# A nanobody against a Saganbacteria nucleotidyltransferase family protein

One lysine stands out at this site on the target, a nucleotidyltransferase family protein from Saganbacteria. It projects from a helix and meets four side chains of the starting nanobody. All structures and outcomes here are computed, and none has been checked by experiment.

Target sequence: MIMLWKWKKGEENYYEEIFNELEKNKVDYLLIGGLAVALYGIPRVTGDLDLMLNMEPQNLEKFIKVMKKMGFKPKAPVNPEDLADAKKREDWIKTKNMKVFSFQHPNNSYVLIDVMIDNPLNYQEAAEDKKLISCWGTKIYLIPKKLLIKMKKLAGRQQDLSDIEALLKSEEE

Starting binder: QVQLQESGGGLVQAGGSLRLSCAASGSLSDINVVGWYRQAPGKQREFVAISGSGSSSSAGSVKGRFTISRDNAKNTVYLQMNSLEPEDTAVYYCNVLKGLIDYWGQGTQVTVSA

This is the structural model for those sequences.
Amino acid sequence: MIMLWKWKKGEENYYEEIFNELEKNKVDYLLIGGLAVALYGIPRVTGDLDLMLNMEPQNLEKFIKVMKKMGFKPKAPVNPEDLADAKKREDWIKTKNMKVFSFQHPNNSYVLIDVMIDNPLNYQEAAEDKKLISCWGTKIYLIPKKLLIKMKKLAGRQQDLSDIEALLKSEEE
Amino acid sequence: QVQLQESGGGLVQAGGSLRLSCAASGSLSDINVVGWYRQAPGKQREFVAISGSGSSSSAGSVKGRFTISRDNAKNTVYLQMNSLEPEDTAVYYCNVLKGLIDYWGQGTQVTVSA
């Protein structure tokens, strides 16, 4: 039985709602990071939602529409539309070494949606073997486990080593 | 491109020690995680130890007995193996991820006799 991350009592299930809206609006994404580790059955406490998006302009517009519809706002003092501006993303990467663009929920400032903007993985290649799961009454698209391990190896922090060990144990290959 | 060559394997009595070396043909300074894996006859390759930025992790079966380290100036990864048991008998492989490509060595045989 796969251990799934449980919603805390007294909190709105923003993750269920966001995944439903992403599916309804046909946003092309992969779930990564700690929640992806949890959905691979490895017990983990995580509050953030980490996403890898298809960075094509039409897809970013769909994603931004979902963020605005649900009342999510950029953590930085910028417009949501700035995520879709390739020149602004290039500037943030080069001058600020920015790896993620974050959105905050207006009713819970500790809940972040992190979108990777500086990612060595090619989205189309990563998505070829994406894993579809059903969770919280919605469809969720996970980055392939082997690629999640590679991302953790590239980061190499203490939690990443723990995640690598657990993911490798769950992989019989 | 990185080529990896393991050495330091051999025959050792139970309770003994060995130090494995993995020489890299290129720089390891831009590589965050290096690792050791092993494969016993008829079994799948399994995780032994990994070293990252300021920390390491090892499999439960070797925890406290095996220590991974590296020397970036020599482009070498080490595995210090103490209190060896017959169950540690395997071919040991070194691994690095450079860019998005996993590189593996050819392996070195470790045989632990009773």

Numbering runs sequentially along each chain and follows no antibody scheme. The lysine is target Lys153, and the binder meets it with Val33 from CDR1 and Asn95, Leu97 and Asp102 from CDR3. CDR2 lies along the target's Gly156 loop and the following helix, which carries Leu161, Ile164 and Glu165. Farther along that helix, binder framework residues Tyr37 and Phe47 cover target Leu168.

## CDR3 around target Lys153

The first mutant changes Asn95 to Glu and Leu97 to Phe, and my expectation is that the pair strengthens binding. Asn95 hydrogen-bonds to target Lys153, whereas Glu95 forms a salt bridge with it. Phe97 covers target Lys150, Lys153 and Leu154 as the leucine does, but with a broader surface. Elsewhere, binder Leu100 gains contact with target Leu154, and binder Ser55 with target Gln158. Charge pairing and fuller packing may both help, but their shares cannot be separated. Both mutations are carried forward as the running best.

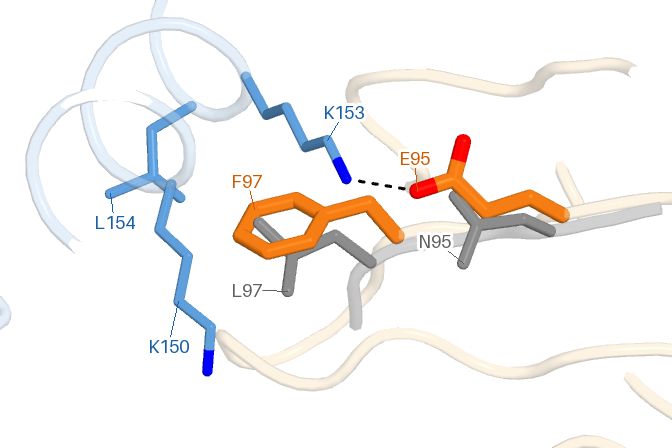
Asn95 to Glu and Leu97 to Phe, with old side chains in gray, new ones in orange, and target Lys150, Lys153 and Leu154 in blue. Dashes in these pictures mark polar contacts in a single prediction; a bond that most other predictions lack is treated as absent in the text.

## CDR1 and CDR2 along the target's Gly156 loop and its flanking helices

From what the model says, Ser56 to Thr likely has no effect on binding. The backbone of Ser56 hydrogen-bonds to target Gln158, while Thr56 only grazes Gln158 and Leu161. That bond appears dispensable here, and the running best keeps serine.

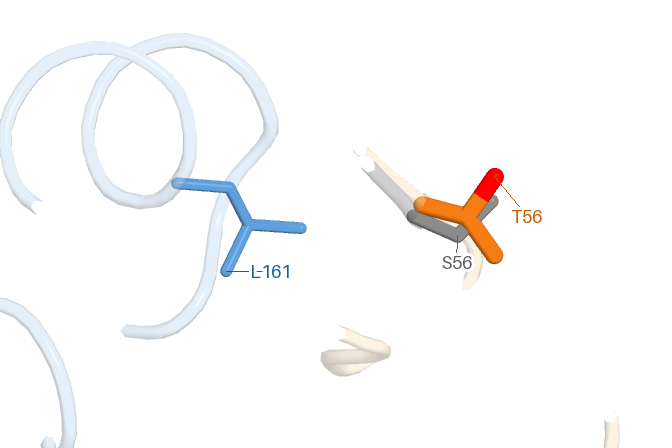
Ser56 to Thr, shown with target Leu161.

Relative to the running best, Asn32 to Ile with Ser55 to Trp is predicted to weaken the association greatly. Asn32 rests against target Leu154 and hydrogen-bonds to its backbone, and Ser55 hydrogen-bonds to target Gln158. The mutant cannot be placed reliably on the target, so there are no new contacts to read. Lost polar bonds or crowding by tryptophan could be responsible, and neither mutation is kept.

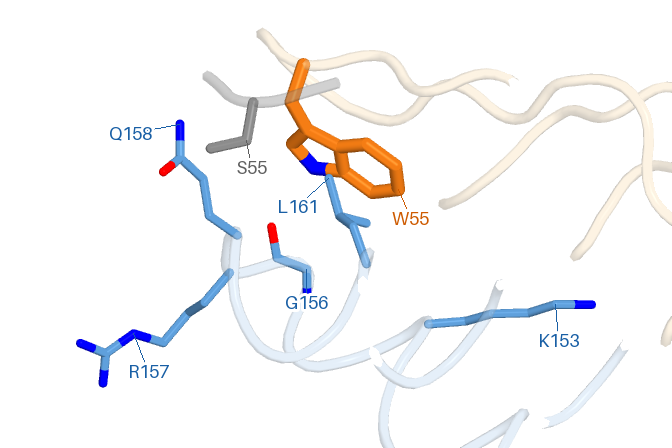
Ser55 to Trp, with target Lys153, Gly156, Arg157, Gln158 and Leu161.

In this binder, Val33 to Ser does not alter predicted binding. Valine lies against target Lys153, which serine hardly reaches. Contacts along the target helix from Gln158 to Glu165 are both gained and lost, perhaps cancelling out. Val33 stays.

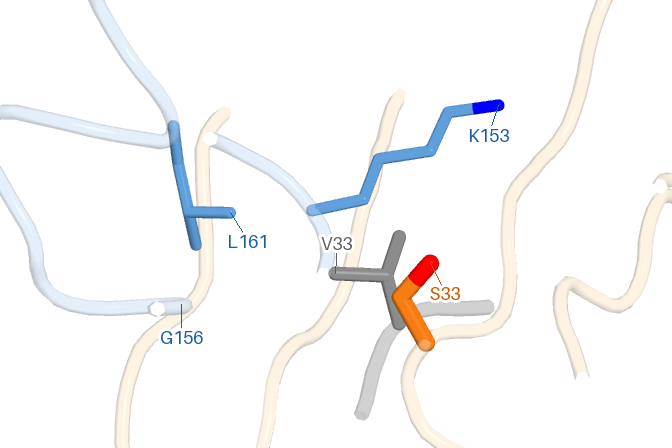
Val33 to Ser, with target Lys153, Gly156 and Leu161.

With Ile50 to Leu and Ser55 to Gln, the modelled association seems to deteriorate. Leu50 preserves the packing against target Leu161 and Ile164. Gln55 still touches target Gln158 but lacks serine's hydrogen bond, and binder Leu100 loses its contacts with target Lys150 and Leu154. The changes may disturb how the whole binder sits, though neither can be blamed alone. Both are dropped.

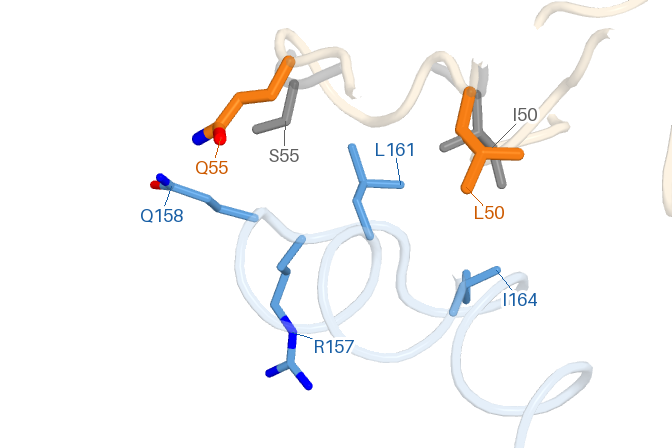
Ile50 to Leu and Ser55 to Gln, with target Arg157, Gln158, Leu161 and Ile164.

Ser53 to Ile is computed to be a probably neutral change. Either residue makes a backbone-to-backbone hydrogen bond with target Gly156, which may explain the tolerance. Isoleucine adds packing against that glycine, but binder Asn32, Ser55 and Leu100 each give up an interaction. Ser53 stays.

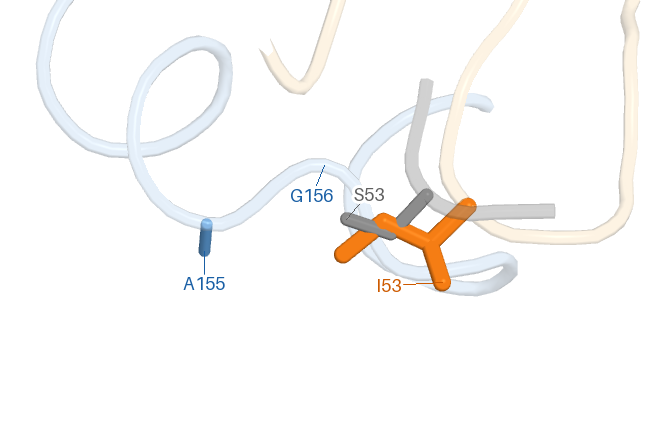
Ser53 to Ile, with target Ala155 and Gly156.

My reading of the prediction is that Ser55 to Gly strengthens binding. Glycine gives up serine's hydrogen bond and packing with target Gln158, but its neighbours gain. Binder Ser53 and Gly54 each add a hydrogen bond to the backbone of target Gly156, and binder Ser57 settles against target Leu161. Glycine's small size and backbone freedom plausibly let CDR2 fit the target loop more closely. Gly55 joins the running best.

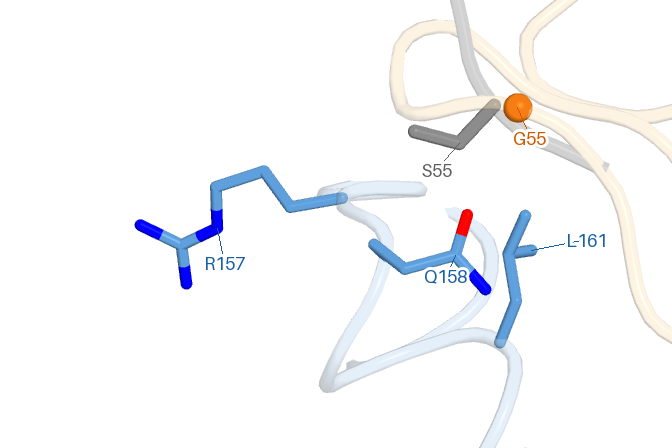
Ser55 to Gly, with target Arg157, Gln158 and Leu161.

According to the model, Ser58 to Gly likely makes no difference to binding. Both residues only skim target Glu165, so the side chain seems to contribute little. Binder Ser53 loses one of its bonds to target Gly156 at no evident cost. The mutation is not kept.

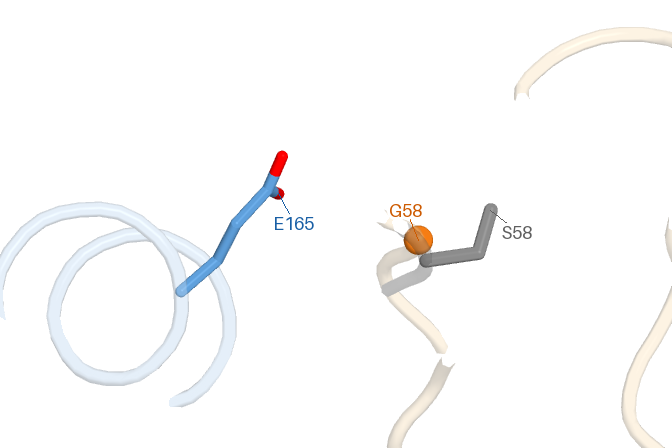
Ser58 to Gly, with target Glu165.

Compared with the running best, Asn32 to Phe weakens the predicted association. The ring still contacts target Leu154, but it cannot make asparagine's hydrogen bond to that residue's backbone. This suggests that a small polar side chain suits the end of this target helix better than extra hydrophobic surface. Asn32 stays.

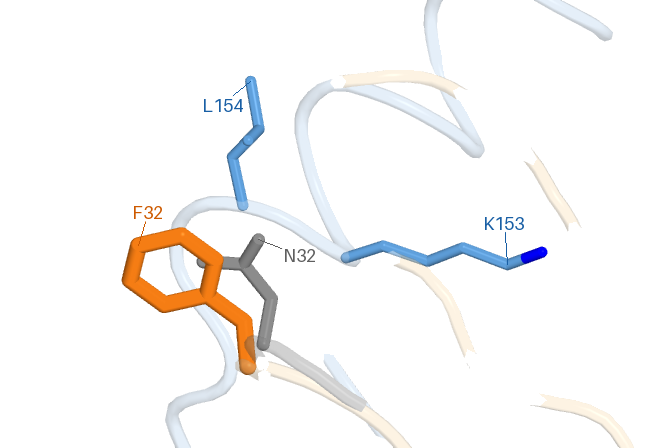
Asn32 to Phe, with target Lys153 and Leu154.

## Across the target face from Lys153 to Glu165

In this binder, Ser53 to Arg together with Asp102 to Phe sharply reduces predicted binding. In the running best, Ser53 bonds to the backbone of target Gly156 and Asp102 forms a salt bridge with target Lys153. The mutant has no dependable bound structure. Removing an acid and adding a base near target Lys153 and Arg157 looks unfavorable, but this pair alone cannot show which matters more. Both are discarded.

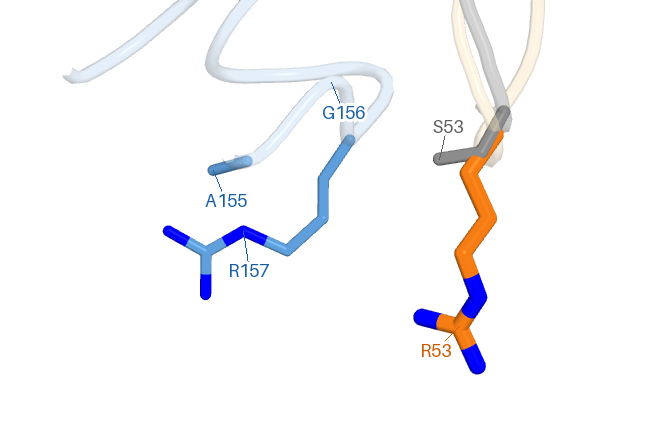
Ser53 to Arg, with target Ala155, Gly156 and Arg157.

With Asn32 to Trp and Ser56 to Trp, the computed association appears to worsen. Trp32 loses asparagine's hold on target Leu154 and finds no lasting replacement, while Trp56 keeps the backbone bond to target Gln158. Position 32 is the likelier cause, given the phenylalanine result, although Trp56 is not tested alone. Neither is kept.

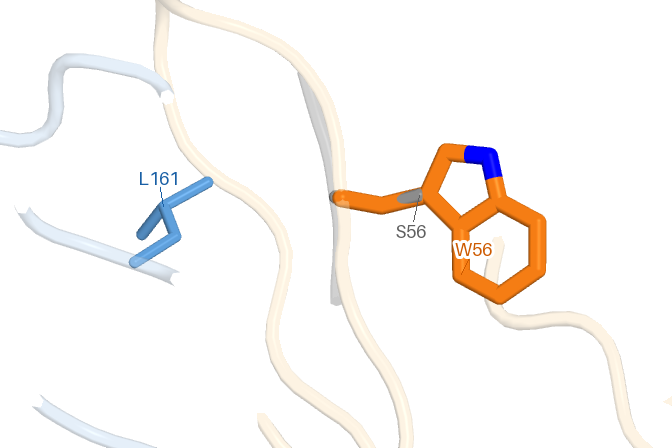
Ser56 to Trp, with target Leu161.

Ser57 to His is predicted to give a probably better binder. Serine already touches target Leu161 and hydrogen-bonds to Glu165. Histidine does both and also packs against target Ser162 and Glu165, so its polar ring seems to cover more helix without sacrificing the bond. Binder Ser53 shifts one hydrogen bond from target Gly156 to Ala155, and a potentially repulsive approach of binder Glu46 to target Glu172 disappears. His57 enters the running best.

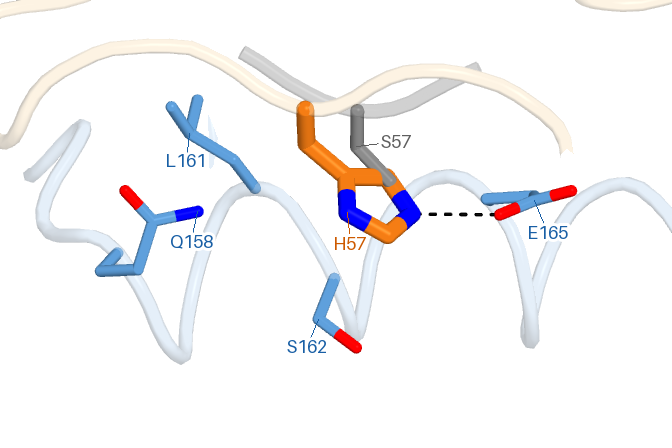
Ser57 to His, with target Gln158, Leu161, Ser162 and Glu165.

Val33 to Ser returns, now alongside Gly55 and His57, and I expect it to leave binding unchanged. Packing against target Lys153 again fades, and binder Gly60 again gains a backbone bond to target Glu165, while binder Ile50 and Ser53 each lose an interaction. Valine's packing appears nonessential in both settings, but Val33 remains.

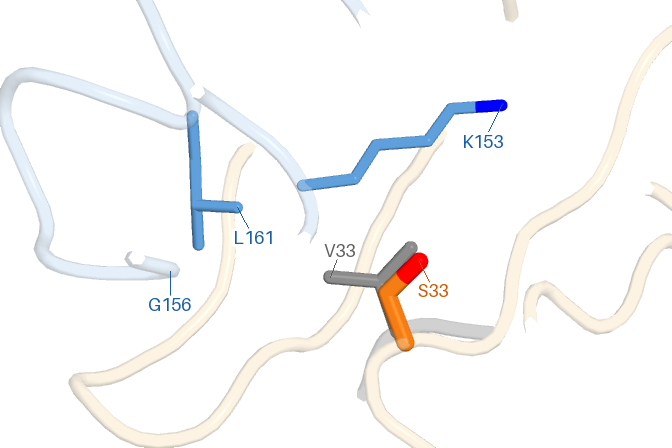
Val33 to Ser, shown with target Lys153, Gly156 and Leu161.

## The end of CDR3

From what the model says, Asp102 to Phe alone likely diminishes binding severely. Phenylalanine cannot replace the salt bridge to target Lys153, and the binder no longer takes up a trustworthy position, even with Glu95 present. The inference is that this acid anchors the interface. Its loss could also suffice to explain the earlier mutant that includes Arg53. Asp102 stays.

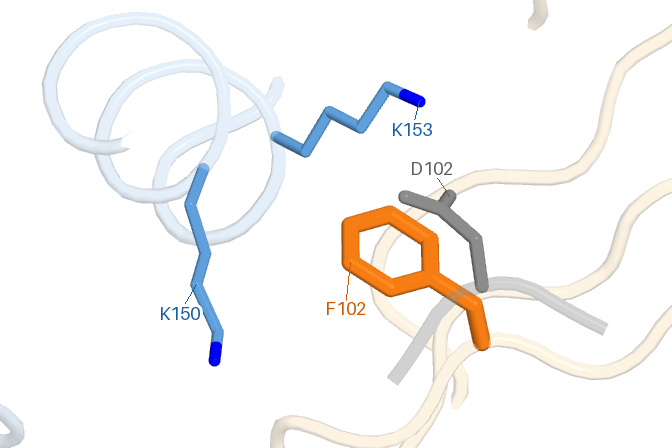
Asp102 to Phe, with target Lys150 and Lys153.

Relative to the running best, Ile101 to Val does not alter the predicted association. Neither residue keeps contact with the target, so trimming one carbon presumably goes unfelt at the interface. Ile101 is retained.

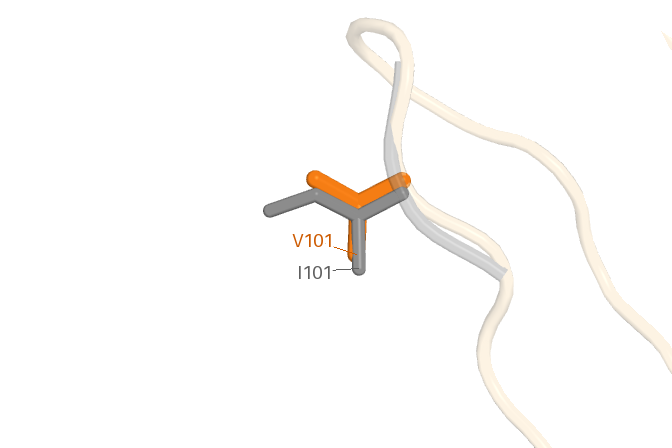
Ile101 to Val, with no target residue near enough to draw.

## CDR2 beside target Gly156 and Leu161

In this binder, reverting Gly55 to Ser does not change modelled binding. Serine regains packing against target Gln158, while binder Ser53 and Gly54 lose bonds to target Ala155 and Gly156 respectively. Glycine's earlier advantage therefore seems to depend on context, perhaps mattering less once His57 is present. The running best keeps Gly55.

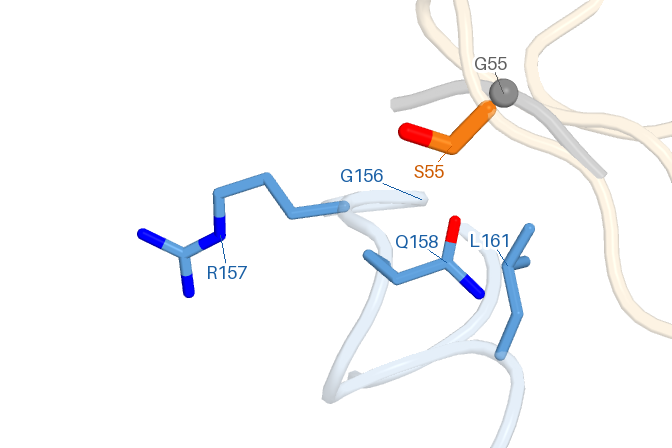
Gly55 to Ser, with target Gly156, Arg157, Gln158 and Leu161.

With Ser51 to Lys, the predicted association seems to hold. Both residues merely brush target Leu161, which suggests that the longer, charged side chain finds room away from the interface. Ser51 stays.

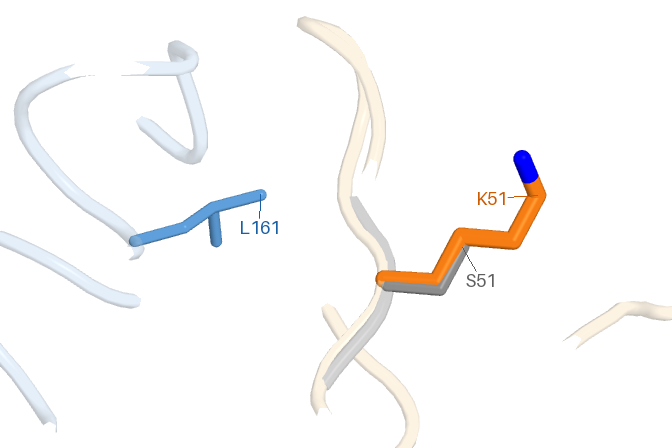
Ser51 to Lys, with target Leu161.

Gly52 to Leu probably makes a much worse binder, by the prediction. Leucine presses against target Gly156 and Leu161, which glycine scarcely contacts. In exchange, binder Asn32 loses its packing with target Leu154, binder Ile50 its packing with target Leu161, and binder Ser53 its bond to target Ala155. The added side chain seems to act as a wedge that displaces its neighbours. Gly52 stays.

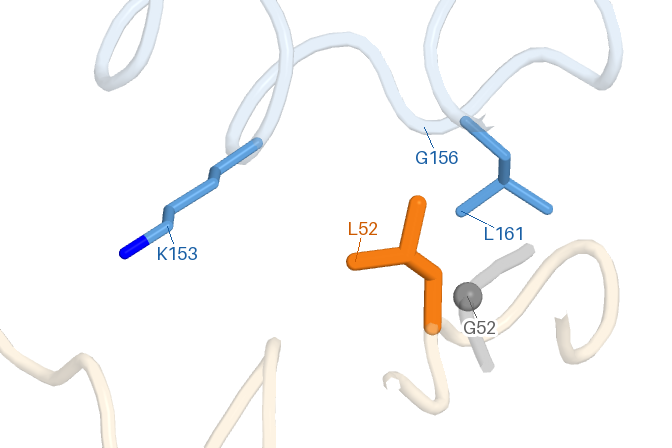
Gly52 to Leu, with target Lys153, Gly156 and Leu161.

## The whole interface

The best design overall carries Asn95 to Glu, Leu97 to Phe, Ser55 to Gly and Ser57 to His. Its interface is modelled with confidence, and it is predicted to bind far better than the starting design.

Final binder: QVQLQESGGGLVQAGGSLRLSCAASGSLSDINVVGWYRQAPGKQREFVAISGSGGSHSAGSVKGRFTISRDNAKNTVYLQMNSLEPEDTAVYYCEVFKGLIDYWGQGTQVTVSA

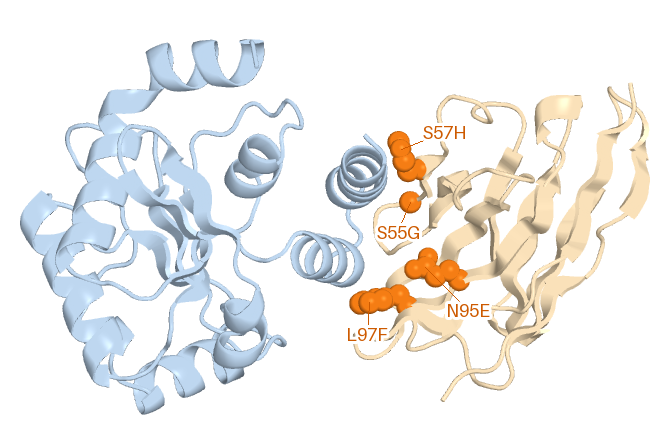
The final complex, with the target in pale blue, the binder in pale orange and the side chains that differ from the start as orange spheres.

The predictions favor a binder that meets target Lys153 with acidic side chains and surrounds it with hydrophobic packing. Binder Asp102 has the clearest support, while Glu95 and Phe97 are supported as a pair. Along the target helix from Leu161 to Leu168, the predictions favor a side chain at binder position 57 that both packs and hydrogen-bonds, as histidine does. Binder Tyr37, Phe47 and Ile50 provide hydrophobic cover there, though none is tested alone.

At the target's Gly156 loop, the favored CDR2 approaches closely and bonds to the backbone, with glycine at 52 and a small residue, glycine or serine, at 55. Asparagine is preferred at binder position 32, beside target Leu154. Binder positions 33, 51, 53, 56, 58 and 101 tolerate the single mutations tried, without predicted gain. The changes to avoid are loss of the acid at 102, bulk at 52 and an aromatic ring at 32.